The site on this Halobacteriales N-acetyltransferase poses a problem of mixed chemistry. Acidic side chains and exposed backbone lie among small nonpolar patches, so a binder must cover those patches while compensating any polar groups it takes away from water.

Target sequence: MRLRPVRESDREPIIDLHRAAIRSAGSDPDDVPGNEDLETPVESYRDIGGELLVLEADGGIVAMGGYKPRESGVELLRMAVAPDAQGEGYGSRLIGALEARASEAGYERVVLETAARQTQAMAFYPSRGYAETERRTEGSYEVVRFEKSLD

Starting minibinder, 64 residues: SMLSAEELGKLVEEAIKKIGGKSEKAIKFIKKLFKQFVENKNNRKKQRNIYRRAMVILKRWLGL

Predicted structure:
Amino acid sequence: MRLRPVRESDREPIIDLHRAAIRSAGSDPDDVPGNEDLETPVESYRDIGGELLVLEADGGIVAMGGYKPRESGVELLRMAVAPDAQGEGYGSRLIGALEARASEAGYERVVLETAARQTQAMAFYPSRGYAETERRTEGSYEVVRFEKSLD
Amino acid sequence: SMLSAEELGKLVEEAIKKIGGKSEKAIKFIKKLFKQFVENKNNRKKQRNIYRRAMVILKRWLGL
């Protein structure tokens, strides 16, 4: 089991993981497009000062998560755990590693947005010390903003 | 401590030469950060944030 930065050659398995996670969460991945960043993940994340980590097991990539730099800190993006690998603490390992890397790079805050109907995310981020700071309507979705200060 | 605008500009130019045409998006991004670094010389906190973001990129491209 290895936690490592993404490579451009990971594009297929990380897109597959993203789509599987969306479907497992009750959404149709074709209704929530916008995986262009995952087709060129190093260029989209690492080359601009962000990070995209993958958790690699013998059978392939089982989890991923990343962040992009923003004016007020970093924004978490593409948090996903393979449906058949859930319940193993991989989300907690990923977010801990991302926070540590963001802190080491000098960023002071982590932000993210998720749909309010995503009940697992709505429980997960508060359990990791994130606080809800904003809600808004975006089309047919209610979107929630979570934030956490890094020491 | 932060590099001067002249020193940072030299690193930006060096990094762009090294990455070449491999990432046009990233080149545009680092140029934007440098412009913002210069433009925000009178806002120390904001300039420091811009500097950190630029240095993460520059260290990765230059292998520092």
């Amino acid at each position: 089991m290895r936690l490592r930065p993404v490579r451009e050659s990971d594009r297929e398995p990380i897109i597959d993981l993203h789509r599987a996670a969306i479907r497992s969460a009750g959404s149709d991945p074709d209704d929530v497009p916008g995986n262009e960043d995952l087709e060129t993940p190093v260029e989209s994340y690492r080359d601009i000062g962000g990070e995209l980590l993958v958790l690699e097991a013998d059978g392939g990539i089982v989890a991923m998560g990343g962040y992009k730099p923003r004016e007020s800190g970093v924004e978490l993006l593409r948090m996903a755990v393979a449906p058949d690998a859930q319940g193993e603490g991989y989300g907690s390992r990923l977010i801990g590693a991302l926070e540590a890397r963001a802190s080491e790079a000098g960023y002071e805050r982590v932000v993210l947005e998720t749909a309010a109907r995503q009940t697992q995310a709505m429980a997960f981020y508060p359990s990791r010390g994130y606080a809800e700071t904003e809600r808004r309507t975006e089309g047919s979705y209610e979107v929630v903003r979570f934030e956490k200060s890094l020491d | 401590s932060m590099l001067s605008a002249e020193e940072l500009g030299k690193l930006v130019e060096e990094a762009i030469k090294k990455i070449g045409g491999k990432s046009e998006k990233a080149i545009k991004f680092i140029k934007k950060l440098f412009k913002q670094f210069v433009e925000n010389k009178n806002n120390r906190k904001k300039q420091r944030n811009i500097y950190r973001r630029a240095m993460v990129i520059l260290k990765r491209w230059l292998g520092l």

All structures and effects on binding described here are computed estimates, and none has been tested experimentally. Each design is compared with the parent sequence, meaning the best one up to that point.

## Design 1: Val56Tyr

Val56Tyr, in the binder's third helix, is predicted to weaken binding. Valine rests against target Gly49, whereas the tyrosine variant cannot be placed reliably. Glycine allows a close approach, which probably leaves too little room for an aromatic ring.

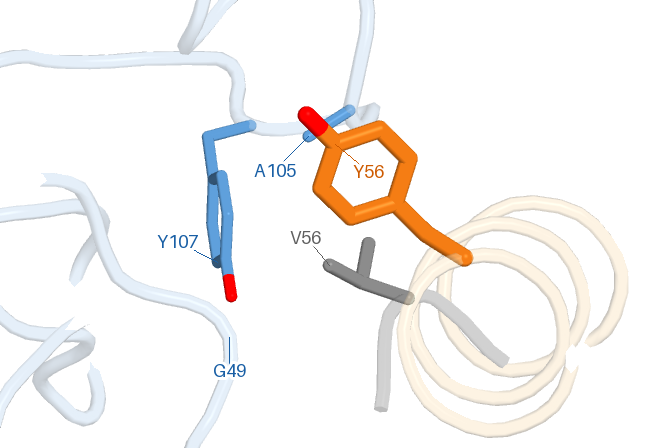
Val56Tyr, with the old side chain in gray, the new one in orange, and target Gly49, Ala105 and Tyr107 in blue. These views use one predicted model apiece and draw its polar contacts as dashes; the text counts only contacts that most of the models share.

## Design 2: Val56Ala

Val56Ala scores far below the parent sequence. No dependable binding mode emerges, perhaps because alanine is too short to cover target Gly49. Together with the tyrosine result, this suggests a space suited to valine's size.

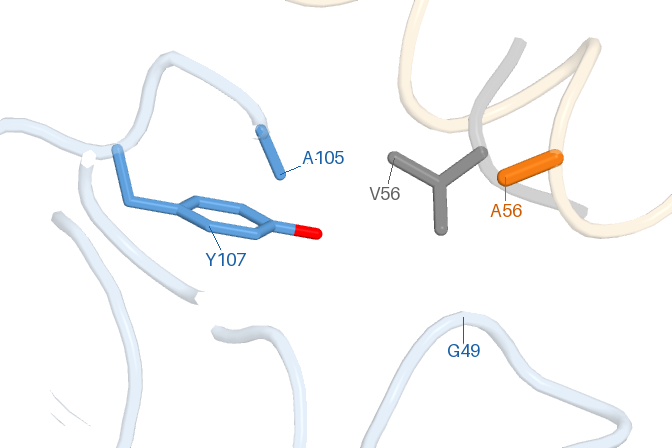
Val56Ala beside target Gly49, Ala105 and Tyr107.

## Design 3: Arg52Val

Arg52Val, in helix 3, is predicted to be tolerated, without a gain that would change the parent sequence. Arginine hydrogen-bonds to the backbone of target Gly106 and forms a salt bridge with Glu108, while valine simply lies against Gly106 and Tyr107. Elsewhere, binder Asn49 gains a hydrogen bond to the target backbone and Trp61 loses one, so the changes may roughly cancel.

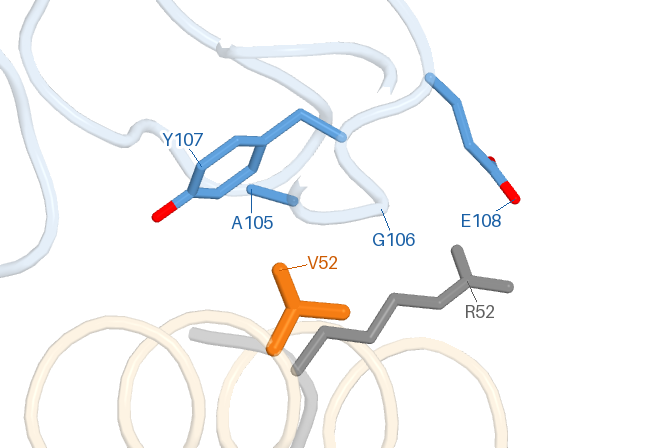
Arg52Val with target Gly106, Tyr107 and Glu108.

## Design 4: Arg60Asn

With Arg60Asn, late in helix 3, predicted affinity falls sharply. Although close to the like charge of target Arg46, the arginine hydrogen-bonds to the backbone of Arg46 and Gly50 and pairs with Glu51. The variant has no reliable placement, plausibly because asparagine lacks both the reach and the charge.

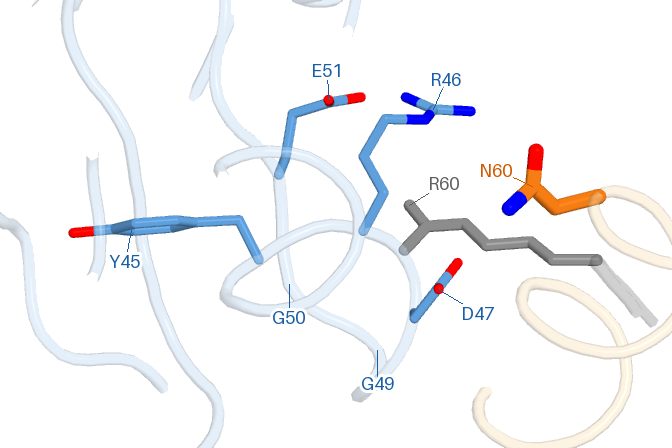
Arg60Asn near target Arg46, Asp47, Gly50 and Glu51.

## Design 5: Lys25Leu

Lys25Leu, in helix 2, is predicted to strengthen binding and is carried forward. Lysine lies against target Glu43, whereas leucine meets Ile48, a nonpolar pairing that may account for the gain. Binder Arg53 also comes into contact with target Gly106.

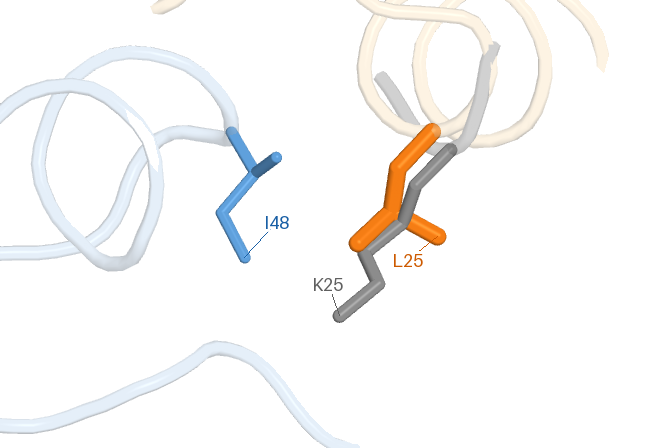
Lys25Leu beside target Ile48, with the old binder superimposed on the new pose.

## Design 6: Arg53Tyr

Arg53Tyr, in helix 3, is predicted to be severely damaging. Arginine sits against target Gly106 and Tyr107 and hydrogen-bonds to the Gly106 backbone, while its own main chain bonds to that of Ala105. Tyrosine leaves the binding mode uncertain, suggesting that a rigid ring fits this loop poorly.

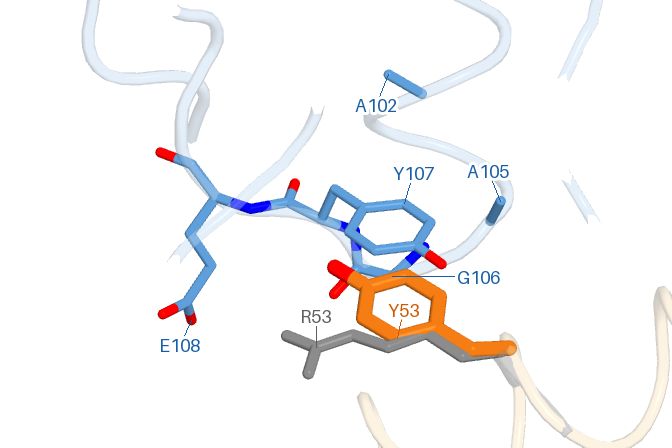
Arg53Tyr superimposed on the parent pose, with target Ala105, Gly106 and Tyr107.

## Design 7: Phe29Arg

Phe29Arg, in helix 2, scores far below the parent sequence. Phenylalanine covers target Ile48 and Pro69, and the arginine variant yields no trustworthy complex. Holding a charge against this nonpolar patch is probably costly.

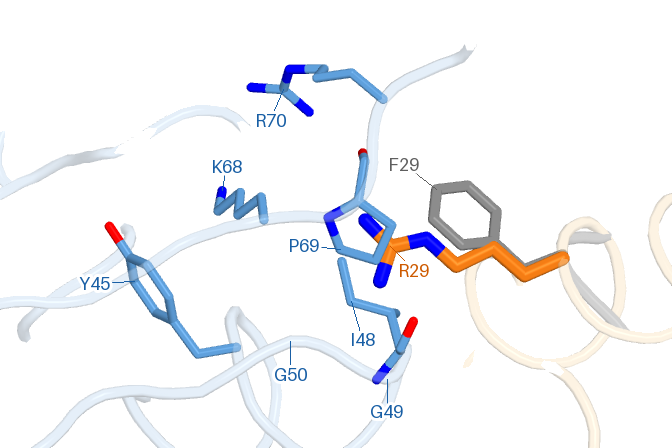
Phe29Arg overlaid on the parent pose, near target Ile48, Lys68, Pro69 and Arg70.

## Design 8: Phe29Gln

With Phe29Gln, predicted affinity rises substantially, and the substitution enters the parent sequence. Glutamine only grazes target Ile48, Pro69 and Tyr107, and binder Leu25 loses its contact with Ile48. These sparser contacts do not explain the gain.

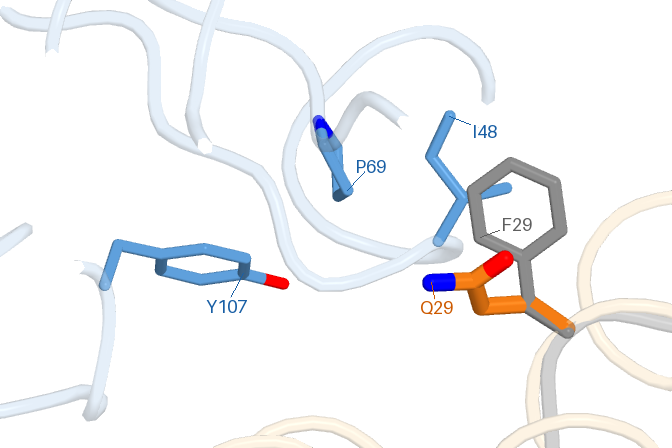
Phe29Gln with target Ile48, Pro69 and Tyr107.

## Design 9: Arg52His

The modelled interface deteriorates markedly with Arg52His. In this parent, arginine rests on target Ala105 and Gly106. Histidine bonds to the Ala105 backbone and contacts Gly106 and Tyr107, but the binder shifts. Its Ser23 gains a hydrogen bond to target Asp47, while its Asn49 and Arg53 lose theirs to target Glu108 and Ala105, respectively. Those losses may outweigh the gains.

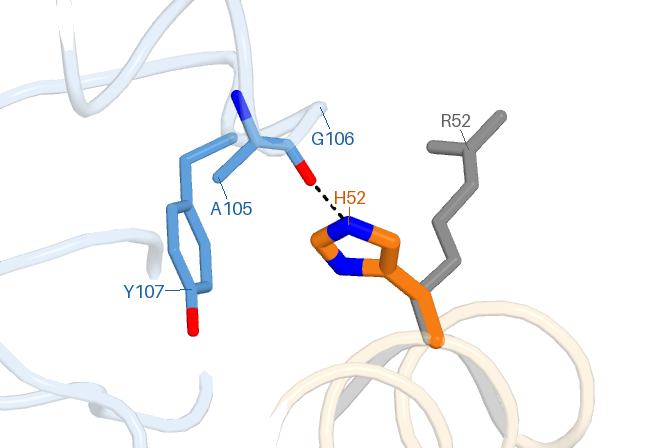
Arg52His near target Ala105, Gly106 and Tyr107, with the old binder overlaid on the new pose.

## Design 10: Arg53Val

Arg53Val scores about level with the parent sequence and is not adopted. The binder moves, and valine meets target Pro69 in place of arginine's contacts with Ala105, Gly106 and Tyr107. Binder Asn49 releases target Glu108, but new hydrogen bonds from binder Ser23 and Glu24 to target Asp47 and Glu43 may compensate.

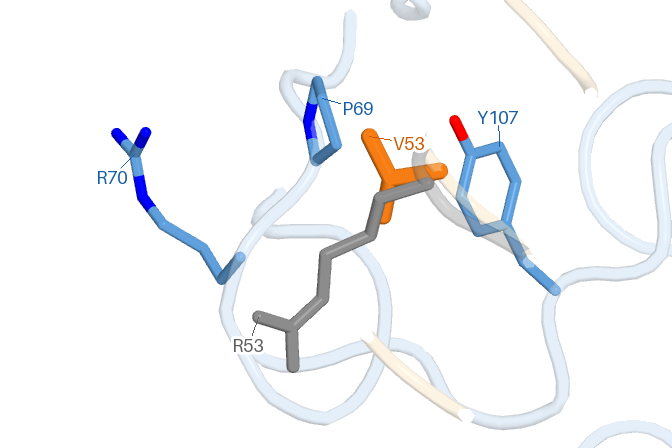
Arg53Val near target Pro69, Arg70 and Tyr107, with the old binder superimposed on the new pose.

## Design 11: Ser23Asn and Asn49Arg

With Ser23Asn in the loop before helix 2 and Asn49Arg in helix 3, the modelled interface improves, and both are carried forward. Serine only brushes target Ile48, whereas Asn23 hydrogen-bonds to the backbone of target Glu43. At binder position 49, a hydrogen bond to target Glu108 becomes a salt bridge. Binder Arg52 also gains bonds to the backbone of target Ser103 and Glu104. Both substitutions appear suited to this polar surface, but their contributions cannot be separated.

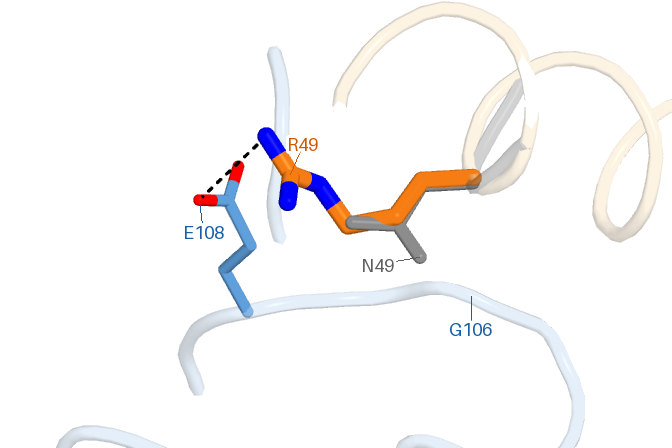
Asn49Arg with target Gly106 and Glu108.

## Design 12: Arg53Val

In the updated parent sequence, Arg53Val is predicted to weaken binding greatly. Valine keeps the main-chain bond to target Ala105 and still touches Gly106 and Tyr107, but loses the hydrogen bond to Gly106. Binder Arg52 also loses its bond to target Ser103, and Val56 leaves target Gly49. The shift seen in design 10 is absent, which may explain why the same substitution now costs so much.

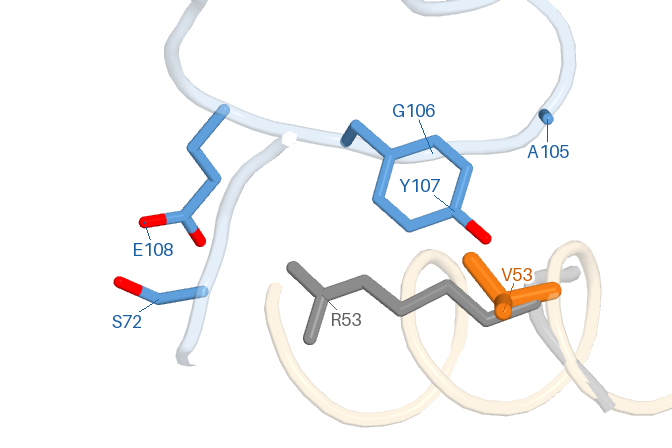
Arg53Val beside target Ala105, Gly106 and Tyr107.

## Design 13: Arg49Lys

Arg49Lys leaves predicted affinity essentially unchanged, and arginine is retained. Lysine preserves the contact with target Gly106 and the salt bridge with Glu108, suggesting that either long, positive side chain serves here.

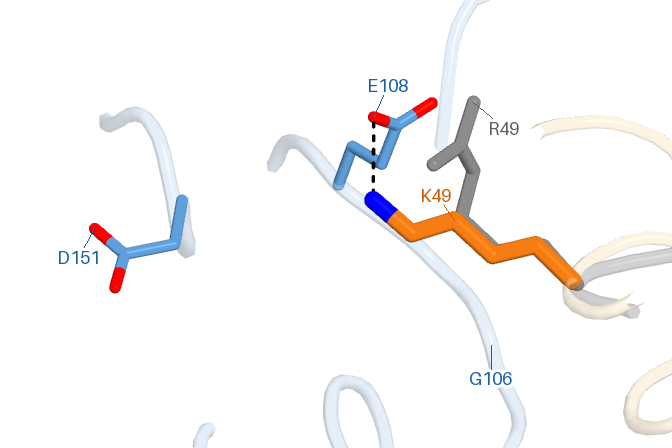
Arg49Lys with target Gly106, Glu108 and Asp151.

## Design 14: Ala26Leu and Arg53Phe

Combining Ala26Leu in helix 2 with Arg53Phe is predicted to be highly damaging. In the parent, alanine skims target Asp47 and Ile48 and arginine bonds to Gly106, but the variant has no credible binding mode. The ring recalls design 6, although either enlarged nonpolar group could be responsible.

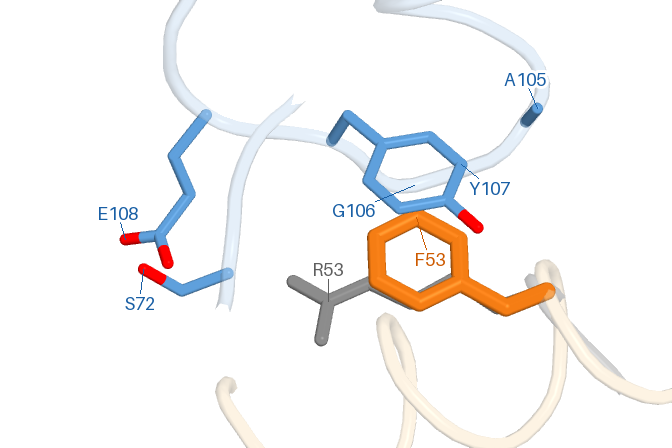
Arg53Phe overlaid on the parent pose, with target Ala105, Gly106 and Tyr107.

## Design 15: Ala26Val and Ile57Thr

Ala26Val with Ile57Thr, in helix 3, scores below the parent sequence. Valine meets target Ile48 more fully than alanine does, but the smaller, polar threonine hardly reaches the Ile48 and Gly49 surface that isoleucine covers. Binder Asn23 loses its bond to target Glu43, although binder Arg60 engages target Gly50 and Glu51. Reduced nonpolar packing is a plausible cause, but neither substitution is tested alone.

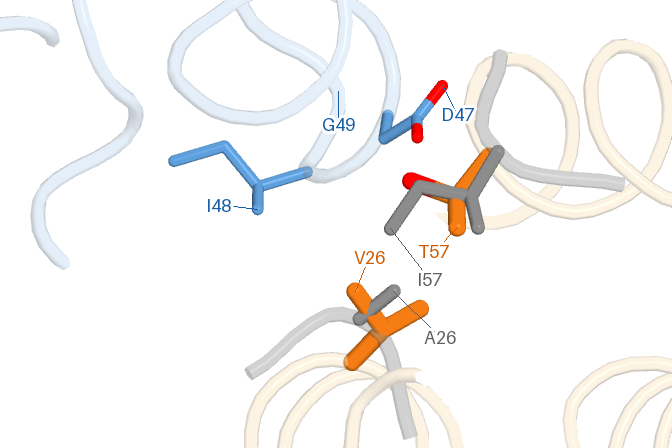
Ile57Thr and Ala26Val around target Asp47, Ile48 and Gly49.

## Design 16: Ala26Leu and Gln29Leu

With Ala26Leu and Gln29Leu, predicted affinity falls steeply. Leu26 presses on target Ile48, while Leu29, like glutamine, makes only glancing contact. Binder Arg60 again engages target Gly50 and Glu51, but Asn23 loses target Glu43 and Ile57 loses target Gly49. The pair may displace these neighbouring binder residues by crowding the surface around Ile48.

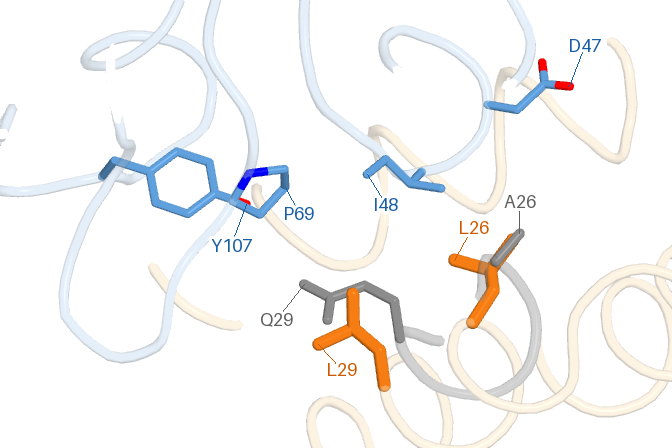
Ala26Leu and Gln29Leu with target Asp47, Ile48, Pro69 and Tyr107.

## Design 17: Arg53Leu

Arg53Leu scores far below the parent sequence. The complex can no longer be modelled with confidence, possibly because leucine's side chain cannot replace arginine's hydrogen bond to the backbone of target Gly106.

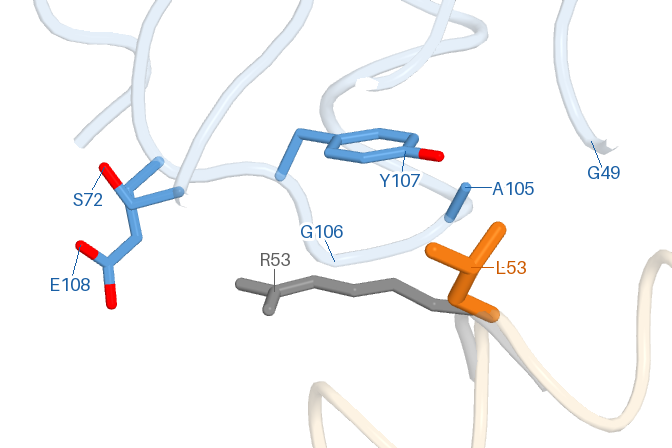
Arg53Leu near target Ala105, Gly106 and Tyr107.

## Design 18: Arg53Gln

Arg53Gln is predicted to be tolerated, scoring about level with the parent sequence, which stays unchanged. Glutamine reproduces arginine's backbone bonds with target Ala105 and Gly106 and its contact with Tyr107. Flexibility and hydrogen bonding therefore appear to matter more here than charge.

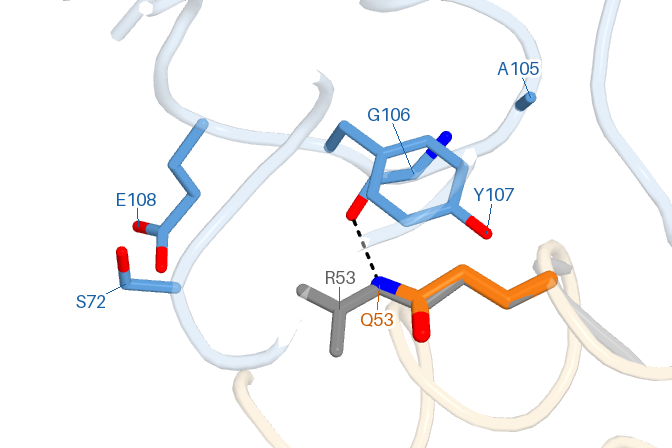
Arg53Gln beside target Ala105, Gly106 and Tyr107.

## Overall comparison

Design 11 ranks best, scoring far above the starting sequence with a confidently modelled interface. It carries Ser23Asn, Lys25Leu, Phe29Gln and Asn49Arg.

Final sequence: SMLSAEELGKLVEEAIKKIGGKNELAIKQIKKLFKQFVENKNNRKKQRRIYRRAMVILKRWLGL

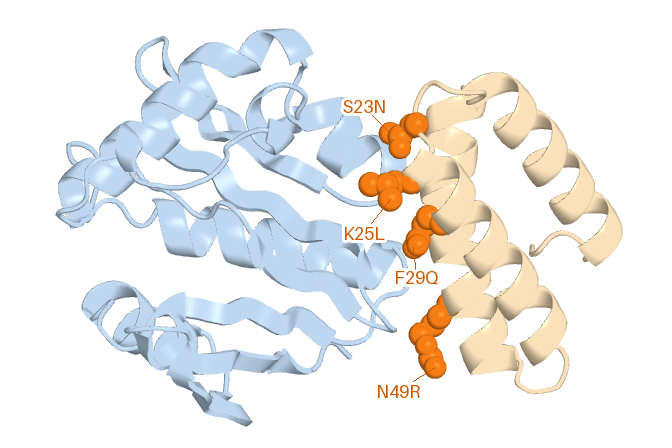
The final complex, with the target in pale blue, the binder in pale orange and side chains that differ from the start as orange spheres.

The predictions favor an interface carried mainly by binder helix 3. Its polar section suits arginine or lysine at position 49, opposite target Glu108, and arginine or glutamine at 53, against the target's Gly106 loop. Arg52 bonds to nearby target backbone, although valine is tolerated there in the starting sequence. Further along, nonpolar Val56 and Ile57 cover the target's Ile48 and Gly49 patch, while the long, positive Arg60 and aromatic Trp61 engage target Asp47.

Outside this helix, the best-scoring arrangement has binder Asn23 bonded to the target backbone, leucine at 25, a small alanine at 26, neutral glutamine at 29, and Lys32 paired with target Glu71. The predictions argue against arginine at 29, histidine at 52, a much larger or smaller residue at 56, and asparagine at 60. Aromatic and aliphatic residues at 53 are also disfavored, apart from valine in one shifted pose. Enlarging residue 26 or making 57 polar looks unfavorable too, though that evidence comes only from paired substitutions.